# Designing a helical minibinder for a Colocasia esculenta DUF4219 protein

Target, a DUF4219 domain-containing protein (possibly a single domain of it): MAAQGFAEGQSIFWPPLLDGEDYQYWKTRMEFFLQGYDYRIWSIIEDGDLQISKPKEEWTIEDKNKLSLNNKVKSFMCCALTKQEFNRVSSCKTTKNMWETIKLTYEGTNKVKETRIDILVTQYEKFQMEPGESISQMYNDFIEIINGLTGLGKKFN

Starting binder, 66 residues: MKELTKEDAEIIMIAFDRYVRVMKSAGKRAEKDEEVRAEYEEVQRKAAADGPILLEIYDAAHRKLQ

Structure prediction before any mutation:
């Protein structure tokens, strides 16, 4: 089920604004926000817009939903950018191009600033999903880690 | 919430990064596998319900590390 009501009914789930100082923070927050919308979002970001091969007069509801999703993801990206950052990507045709442009600006020219979190993720391989581990088991493990570190176990689920 | 140590905050940030990475991989698999899709969507619903608290925790961990 698409999370369209999720975006409209949960104003506290607004994507963070990218301000240049906290790119990795923004990226993770943005990815957390995006994963909640539609399972197809990752292919749109990494592989490009969902394709519709039919003429417009032959479009089904599914075809129209593909176009709508392509455009919605682009809108989410635009909402996550300050005016200055938006100007850098305003001419991009696809969300993939926008995402790649942002990555190039912040990742591709400054490897020395690779975050400590990226380094630590490599060192904590026990957090990787095992071949037989289900997505639900991974989520439960994630919540257990958070609960153990914060003491907020009653507030989840 | 108890006061976070720097080490605890780092583990929280890693846990969120792992979560996002797994969901990204699962989302691509869900395009071709209805069982994975159903499981992805179930986790998606749980994460939406937990989201306000999870984001508050993520933001607190980030602030501790600044």
């Amino acid at each position: 089920m698409a999370a369209q009501g999720f975006a409209e009914g949960q104003s506290i789930f607004w994507p963070p604004l990218l301000d240049g100082e906290d790119y990795q923070y923004w990226k993770t927050r943005m990815e957390f926000f995006l994963q909640g919308y539609d399972y197809r979002i990752w292919s749109i970001i990494e592989d490009g817009d969902l394709q519709i091969s039919k003429p417009k007069e032959e479009w089904t509801i599914e075809d129209k939903n593909k176009l709508s999703l392509n455009n919605k993801v682009k809108s989410f990206m635009c909402c996550a950018l300050t005016k200055q950052e938006f100007n850098r990507v305003s001419s991009c045709k696809t969300t993939k191009n926008m995402w790649e442009t942002i990555k190039l600006t912040y990742e591709g020219t400054n490897k020395v600033k690779e975050t400590r979190i990226d380094i630590l993720v490599t060192q904590y391989e026990k957090f990787q999903m095992e071949p037989g581990e289900s997505i639900s088991q991974m989520y439960n493990d994630f919540i257990e880690i958070i609960n153990g570190l914060t003491g907020l176990g009653k507030k989840f689920n | 919430m108890k006061e976070l140590t720097k080490e605890d905050a780092e583990i929280i940030m890693i846990a969120f990064d792992r979560y996002v990475r797994v969901m990204k991989s699962a989302g691509k698999r869900a395009e071709k596998d209805e069982e994975v899709r159903a499981e992805y969507e179930e986790v998606q619903r749980k994460a939406a319900a937990d989201g306000p608290i999870l984001l508050e925790i993520y933001d607190a961990a980030h602030r501790k590390l600044q």

The binder's two helices lie against a largely helical site. Its hydrophobic middle includes target Phe32, Met138, Phe142 and Ile146, and its rim carries the acidic Glu31, Glu46 and Asp47. All structures and binding changes here are computed predictions, unconfirmed by measurement. Each trial makes its swaps in the best design so far, initially the starting binder, and is compared with it.

## Trial 1: V20F/P52D/H62R

With V20F/P52D/H62R, the binder is predicted to be looser than the starting design. Phe20 adds target Thr28 to valine's contacts, and Arg62 trades target Tyr25 for Gln24 and a salt bridge to Asp22. Asp52 loses proline's packing on target Ile12 and Phe13. Giving up these nonpolar contacts may outweigh the new ion pair.

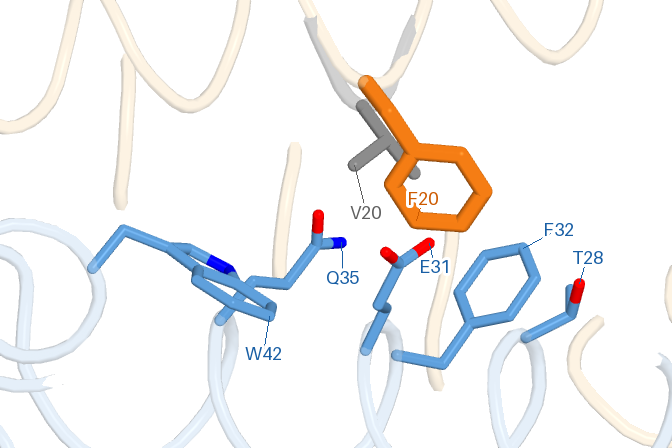
V20F beside target Thr28, Glu31 and Phe32, with the old side chain gray, the new one orange and target residues blue. Dashes in these pictures mark polar contacts in a single prediction; some don't hold up in repeat predictions, and the text doesn't count them.

## Trial 2: E10Y/G27N/D59E

The predicted outcome of E10Y/G27N/D59E for target engagement is a loss. Tyr10 touches target Leu120 but cannot replace glutamate's salt bridge to Arg116. Asn27 gains a hydrogen bond to the target Tyr39 backbone. Glu59 still pairs with target Arg29 but drops the hydrogen bond to Tyr25. The broken polar links may be the cost.

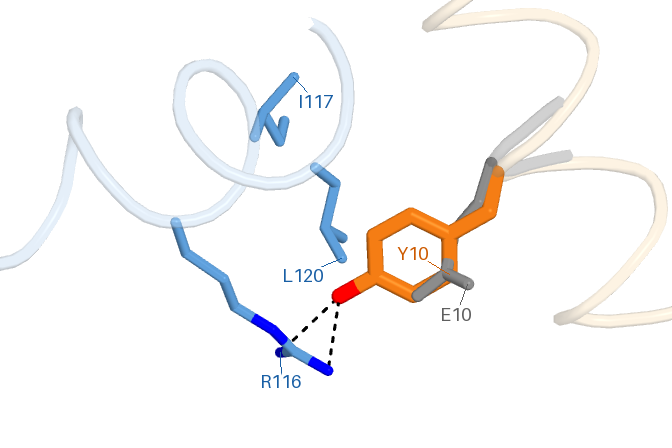
E10Y with target Arg116, Ile117 and Leu120.

## Trial 3: K2Q/E39A/K46R

It would seem that K2Q/E39A/K46R leaves predicted affinity about where it was. Gln2 keeps the backbone hydrogen bond to target Thr150. Ala39 sheds glutamate's hydrogen bonds to target Ser134, Ile135 and Ser136, while Arg46 adds bonds to target Asn140 and Asn157. Either the changes cancel or these bonds contribute little. The starting design stays.

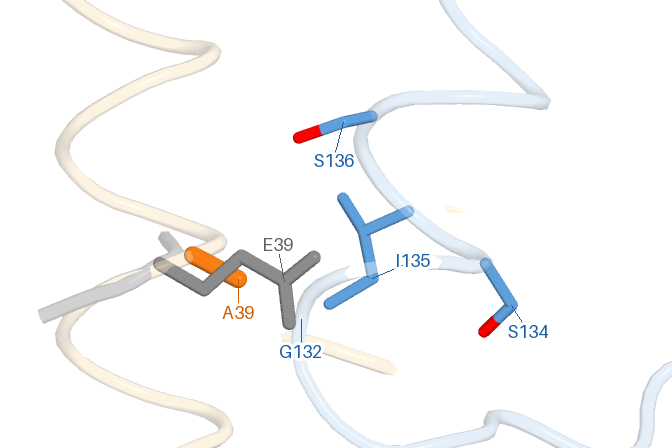
E39A with target Ser134, Ile135 and Ser136.

## Trial 4: D8E/D17E/D50N

If D8E/D17E/D50N is built in, the target is expected to find the binder an essentially unchanged partner. Glu8 still touches target Leu149, and Asn50 preserves aspartate's contacts with target Tyr139 and Phe156. Glu17 moves from target Val121 to Thr28 and sits near the like-charged Asp118. These conservative swaps are not kept.

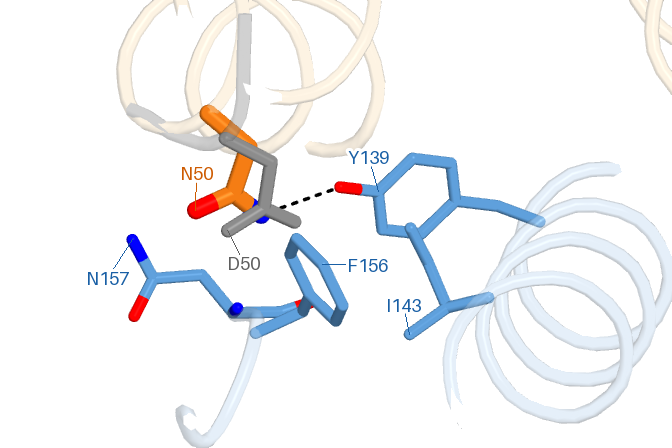
D50N with target Tyr139, Phe156 and Asn157.

## Trial 5: Y19F/H62Y

According to the prediction, Y19F/H62Y makes the binder better at holding the target. Phe19 loses tyrosine's hydrogen bond to target Gln35 but stays nestled among Phe32, Met138, Tyr139 and Phe142, greasy surroundings that may suit a ring without a hydroxyl. Tyr62 keeps histidine's packing on target Tyr25 and adds a hydrogen bond to Asp22. Either swap could supply the gain, and both are carried forward.

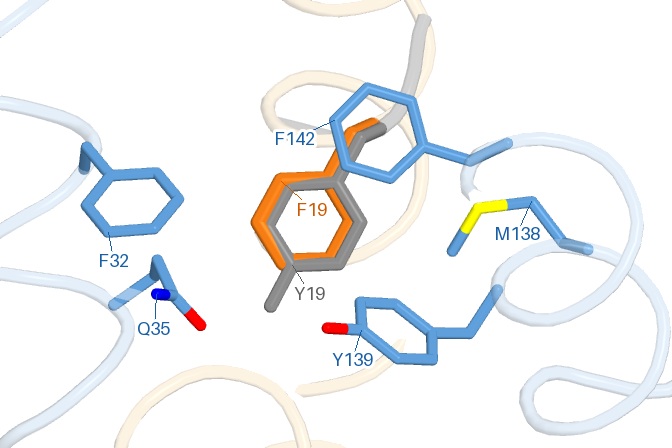
Y19F among target Phe32, Gln35, Met138, Tyr139 and Phe142.

## Trial 6: K24N/Q44D

With K24N/Q44D, the modelled binder is far looser than the best design so far. Neutral Asn24 still touches target Trp42 but forfeits lysine's salt bridges to Glu31 and Glu46. Asp44 loses glutamine's hydrogen bonds to the backbone of target Gln35 and Gly36. Both replacements are shorter, and aspartate cannot donate to a backbone carbonyl, so reach and chemistry probably both suffer.

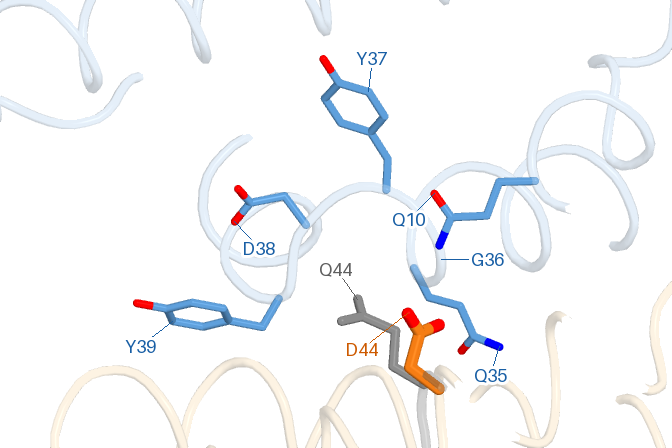
Q44D with target Gln35, Gly36 and Tyr39.

## Trial 7: I12E/D59S

For target engagement, I12E/D59S is computed to be a loss. Glu12 occupies isoleucine's place against target Ile146 and Leu149, putting a charge on a hydrophobic patch, which is likely unfavorable. Ser59 hydrogen-bonds to target Tyr25 and Arg29 but lacks aspartate's salt bridge. The binder's N-terminus also loses its hold on target Thr150 and Leu152.

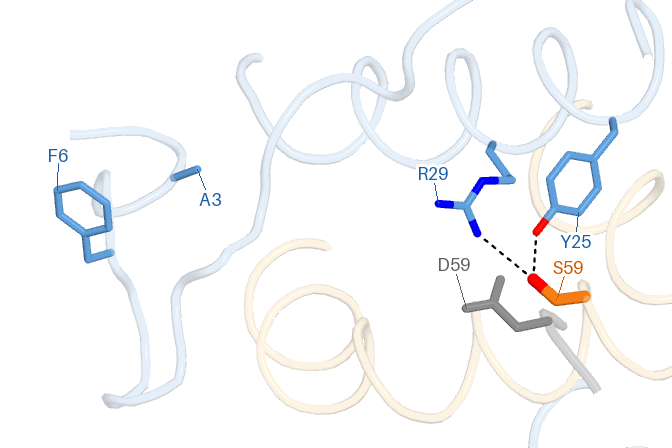
D59S with target Tyr25 and Arg29.

## Trial 8: F16L/A30I

F16L/A30I appears to leave predicted affinity much lower. Phe16 spans target Phe32, Phe142 and Ile146, whereas Leu16 reaches only Phe142. Ile30 touches target Tyr39 as alanine does, but binder Glu31 and Arg37 each lose an interaction with that tyrosine. Thinner core packing or crowding around it could be responsible.

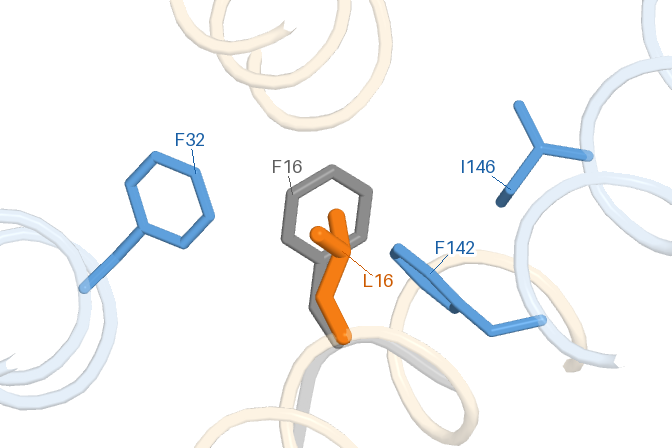
F16L with target Phe32, Phe142 and Ile146.

## Trial 9: R37F/D50Y/L55M

Given R37F/D50Y/L55M, the target is predicted to find the binder a looser partner. Phe37 rests on target Tyr39 without arginine's hydrogen bond. Tyr50 exchanges bonds to target Tyr139 and Asn157 for one to the Lys155 backbone, while Met55 reproduces leucine's contacts. Losing hydrogen bonds to both target tyrosines is a plausible cause.

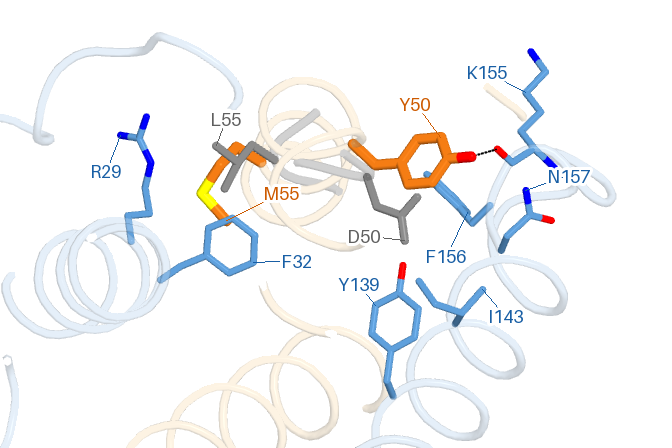
D50Y/L55M with target Arg29, Phe32, Tyr139, Lys155 and Phe156.

## Trial 10: R18F/Y40P

The prediction is that R18F/Y40P makes the binder worse at holding the target. Phe18 spreads over target Phe127, Gln128, Met129 and Met138 but gives up arginine's salt bridge to Glu133. Pro40 touches target Ile135 in place of tyrosine's packing on Tyr39 and hydrogen bond to the Gln35 backbone. Proline may also distort the second helix.

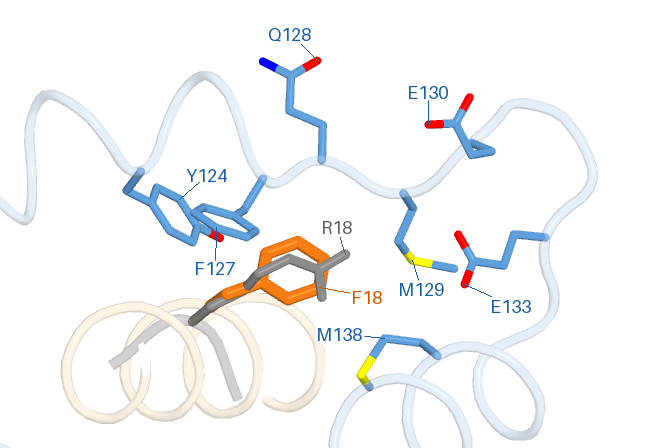
R18F with target Phe127, Met129, Glu133 and Met138.

## Trial 11: I12E/K24Y

With I12E/K24Y, the binder is expected to be far looser than the best design so far. The complex cannot be modelled reliably, so its new contacts are unknown. The swaps remove both a hydrophobic partner for target Ile146 and Leu149 and a positive charge for Glu31 and Glu46. Each position also changed in an earlier predicted loss.

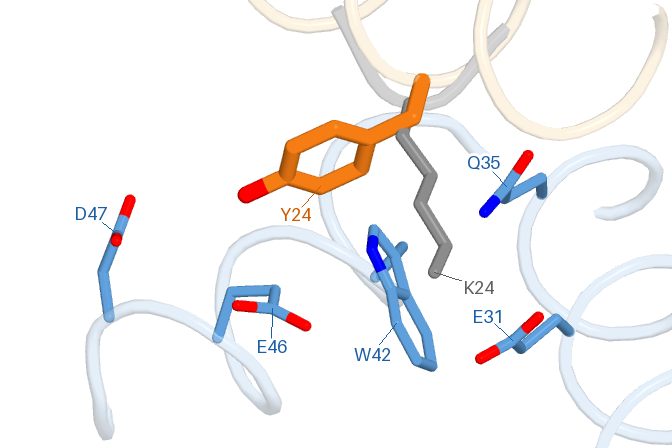
K24Y with target Glu31, Trp42 and Glu46.

## Trial 12: I14Q/R37N/E39D

The computed outcome of I14Q/R37N/E39D is a large loss of engagement. Polar Gln14 abandons isoleucine's contacts with target Leu120, Val121 and Phe127, and Asn37 only grazes target Tyr39. Asp39 retains most of glutamate's hydrogen bonds. Since trial 3 tolerates alanine there, positions 14 and 37 are the likelier causes.

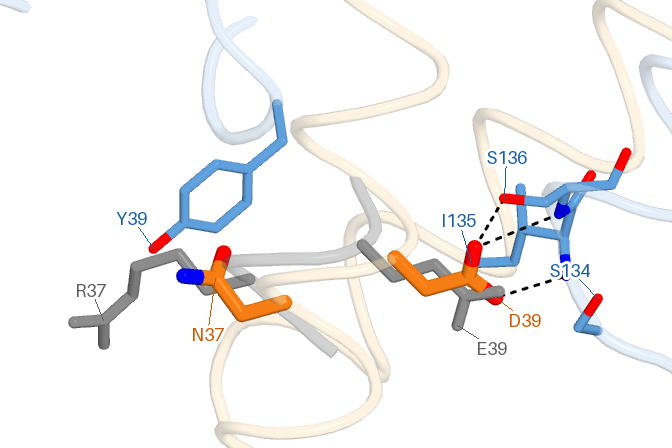
E39D/R37N with target Tyr39, Ser134, Ile135 and Ser136.

## Trial 13: F16L/K24R/K28R

It seems that F16L/K24R/K28R leaves modelled affinity roughly unchanged, and the swaps are not kept. The arginines preserve the lysines' salt bridges, Arg24 to target Glu31 and Glu46, and Arg28 to Glu46 and Asp47. Leu16 now reaches target Thr28 and Phe32 as well as Phe142. Leucine can therefore be tolerated, suggesting that the loss in trial 8 involves A30I, unless the arginines compensate here.

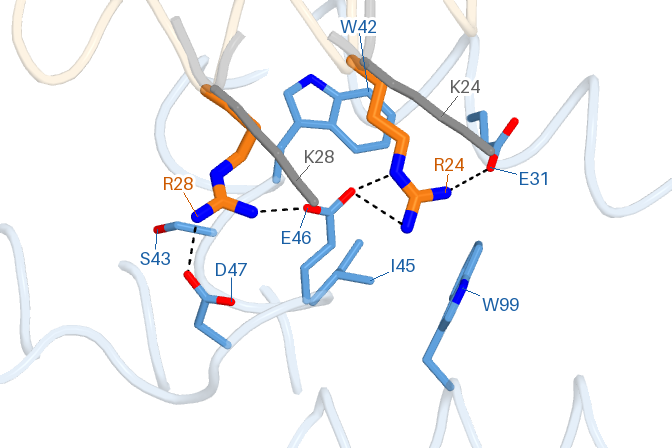
K28R/K24R with target Glu31, Trp42, Glu46 and Asp47.

## Trial 14: R29K/E39H

With R29K/E39H engineered in, the target should find the binder a similar partner, by prediction. Neither residue at binder position 29 makes lasting target contact. His39 touches target Ile135 but loses glutamate's hydrogen bonds, much as alanine does in trial 3. That network looks dispensable, perhaps because water competes for it. Neither swap is retained.

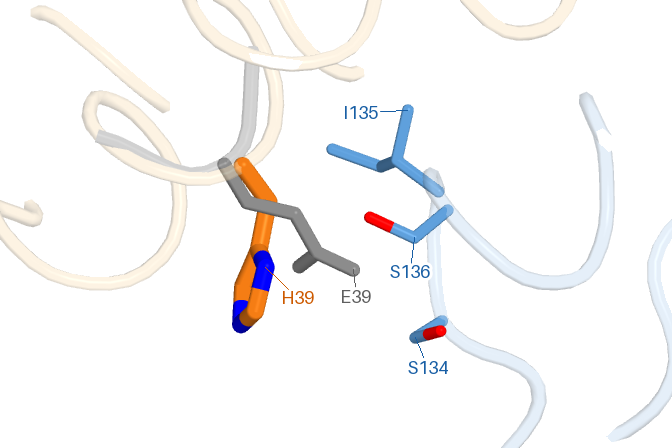
E39H with target Ser134, Ile135 and Ser136.

## Trial 15: M13I/D17L/D50N

According to the prediction, M13I/D17L/D50N improves the binder's hold on the target. Ile13 meets target Leu120, where methionine has no stable contact, and Leu17 settles against target Val121, which aspartate only brushes. Asn50 keeps its predecessor's contacts with target Tyr139 and Phe156. Because D50N also appears in the neutral trial 4, the added hydrophobic packing is the likelier benefit. All three swaps are carried forward.

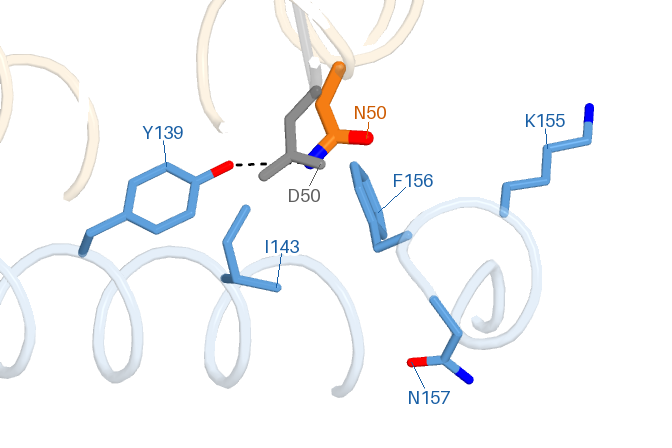
D50N with target Tyr139, Lys155 and Phe156.

## Trial 16: V20Y/Q66F

With V20Y/Q66F, the predicted binder is far looser than the best design so far. Tyr20 hydrogen-bonds to target Glu31 but loses valine's contact with Phe32, and binder Phe16 also comes away from that ring. Phe66 trades a hydrogen bond to target Asp22 for packing on Lys113, Arg116 and Ile117. Together with trial 1, this suggests that position 20 has little room for an aromatic.

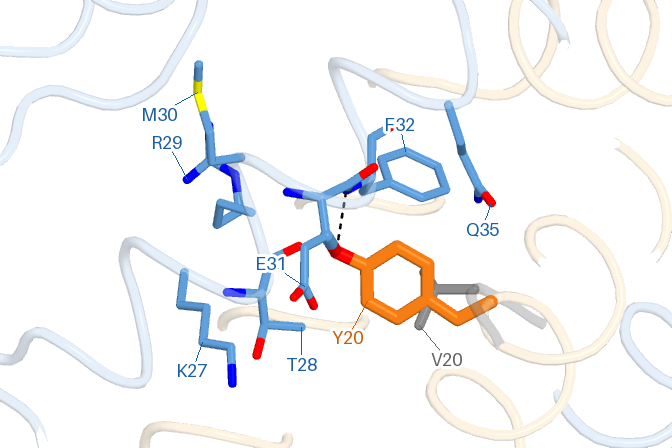
V20Y with target Glu31, Phe32 and Gln35.

## Trial 17: P52F/I53T

The predicted result of P52F/I53T is a severe loss of engagement. No dependable binding arrangement emerges, so contacts cannot explain it. Before the swaps, Pro52 rests on target Phe13 and Ile53 on target Leu152 and Phe156. A bulky ring and a smaller, polar neighbor might disrupt that fit.

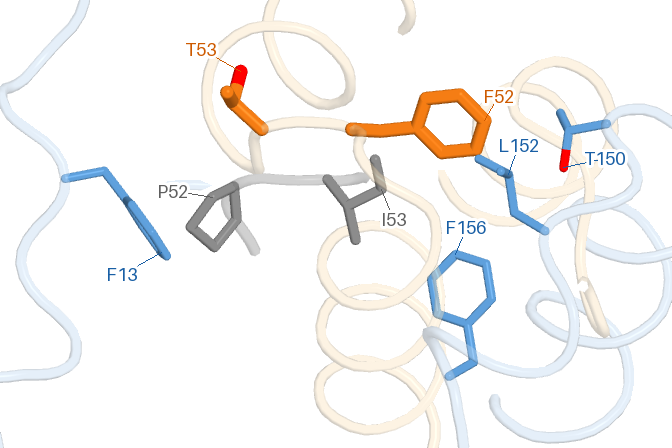
P52F/I53T laid onto the earlier design's pose, with target Phe13, Leu152 and Phe156.

## Trial 18: P52G/Y62R

P52G/Y62R would seem to leave computed affinity lower. Gly52 loses proline's contact with target Phe13 and makes the backbone more flexible. Arg62 keeps tyrosine's contacts with target Tyr25 and Ile117 and pairs with Asp22, which binder Gln66 releases. Every replacement of Pro52 accompanies a predicted loss, though none is tested alone.

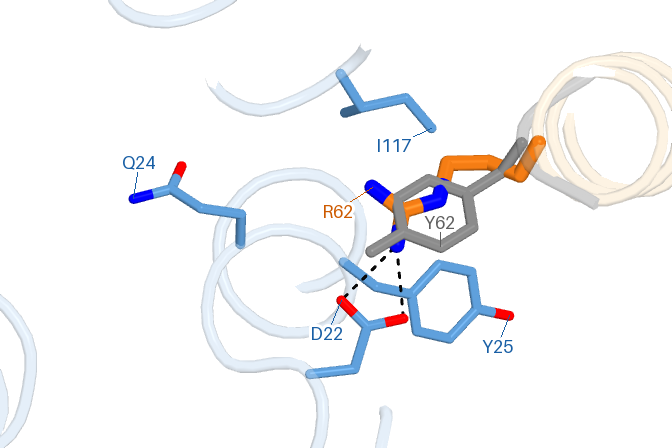
Y62R with target Asp22, Tyr25 and Ile117.

## Trial 19: E31D/L54N

If E31D/L54N is introduced, the target is expected to find the binder a looser partner. The shorter Asp31 loses glutamate's hydrogen bond to target Ser43 and most of its packing. Leu54 contacts target Phe32, Phe142, Ile143, Ile146 and Phe156, but Asn54 retains only Phe142. An amide probably fills this nonpolar pocket poorly.

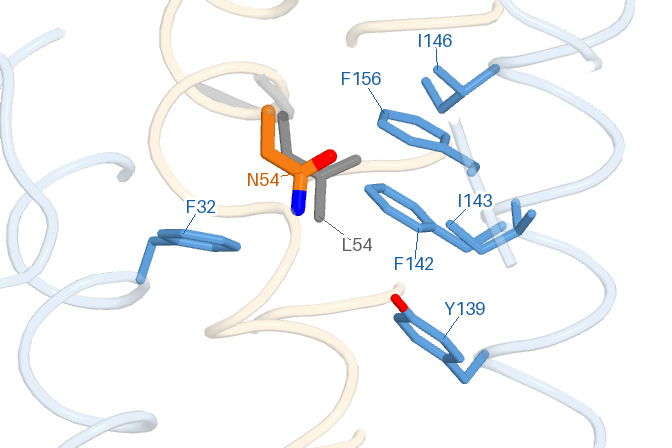
L54N with target Phe32, Phe142, Ile143, Ile146 and Phe156.

## What the target wants

The best design overall comes from trial 15 and carries M13I/D17L/Y19F/D50N/H62Y. It is predicted to bind better than the starting design, with a confidently modelled interface.

Final binder: MKELTKEDAEIIIIAFLRFVRVMKSAGKRAEKDEEVRAEYEEVQRKAAANGPILLEIYDAAYRKLQ

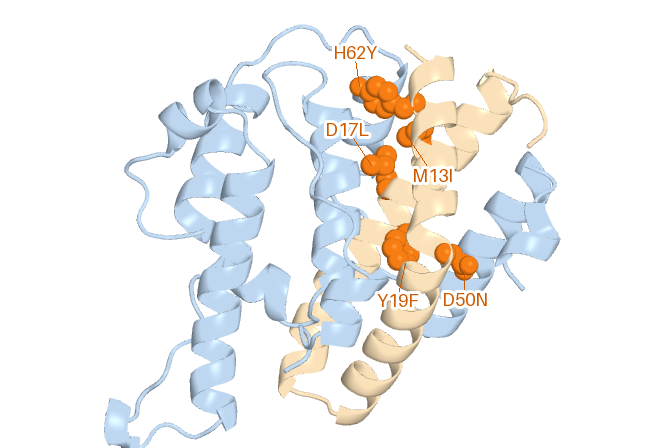
The final complex, with the target pale blue, the binder pale orange and side chains that differ from the start as orange spheres.

Because swaps come in groups, preferences at single positions are inferences. The predictions favor a hydrophobic center, with binder Phe16, Phe19 and Leu54 against target Phe32 and Phe142, and Ile12 against target Ile146 and Leu149. Aliphatic residues at binder positions 13, 14 and 17 extend this surface over target Leu120 and Val121. Compact Val20, Ala30 and Pro52 appear to suit their sites, as does Tyr62 against target Tyr25.

At the rim, the predictions favor lysine or arginine at binder positions 24 and 28, facing target Glu31, Glu46 and Asp47. They also support keeping binder Arg18 for target Glu133, Arg37 and Tyr40 for target Tyr39, and Gln44 for the target backbone at Gln35 and Gly36. Binder positions 29 and 39 look permissive.

The changes to avoid, by these predictions, are polar residues at binder positions 12, 14 and 54, aromatics at 20, loss of the positive charge at 24, and replacement of Pro52.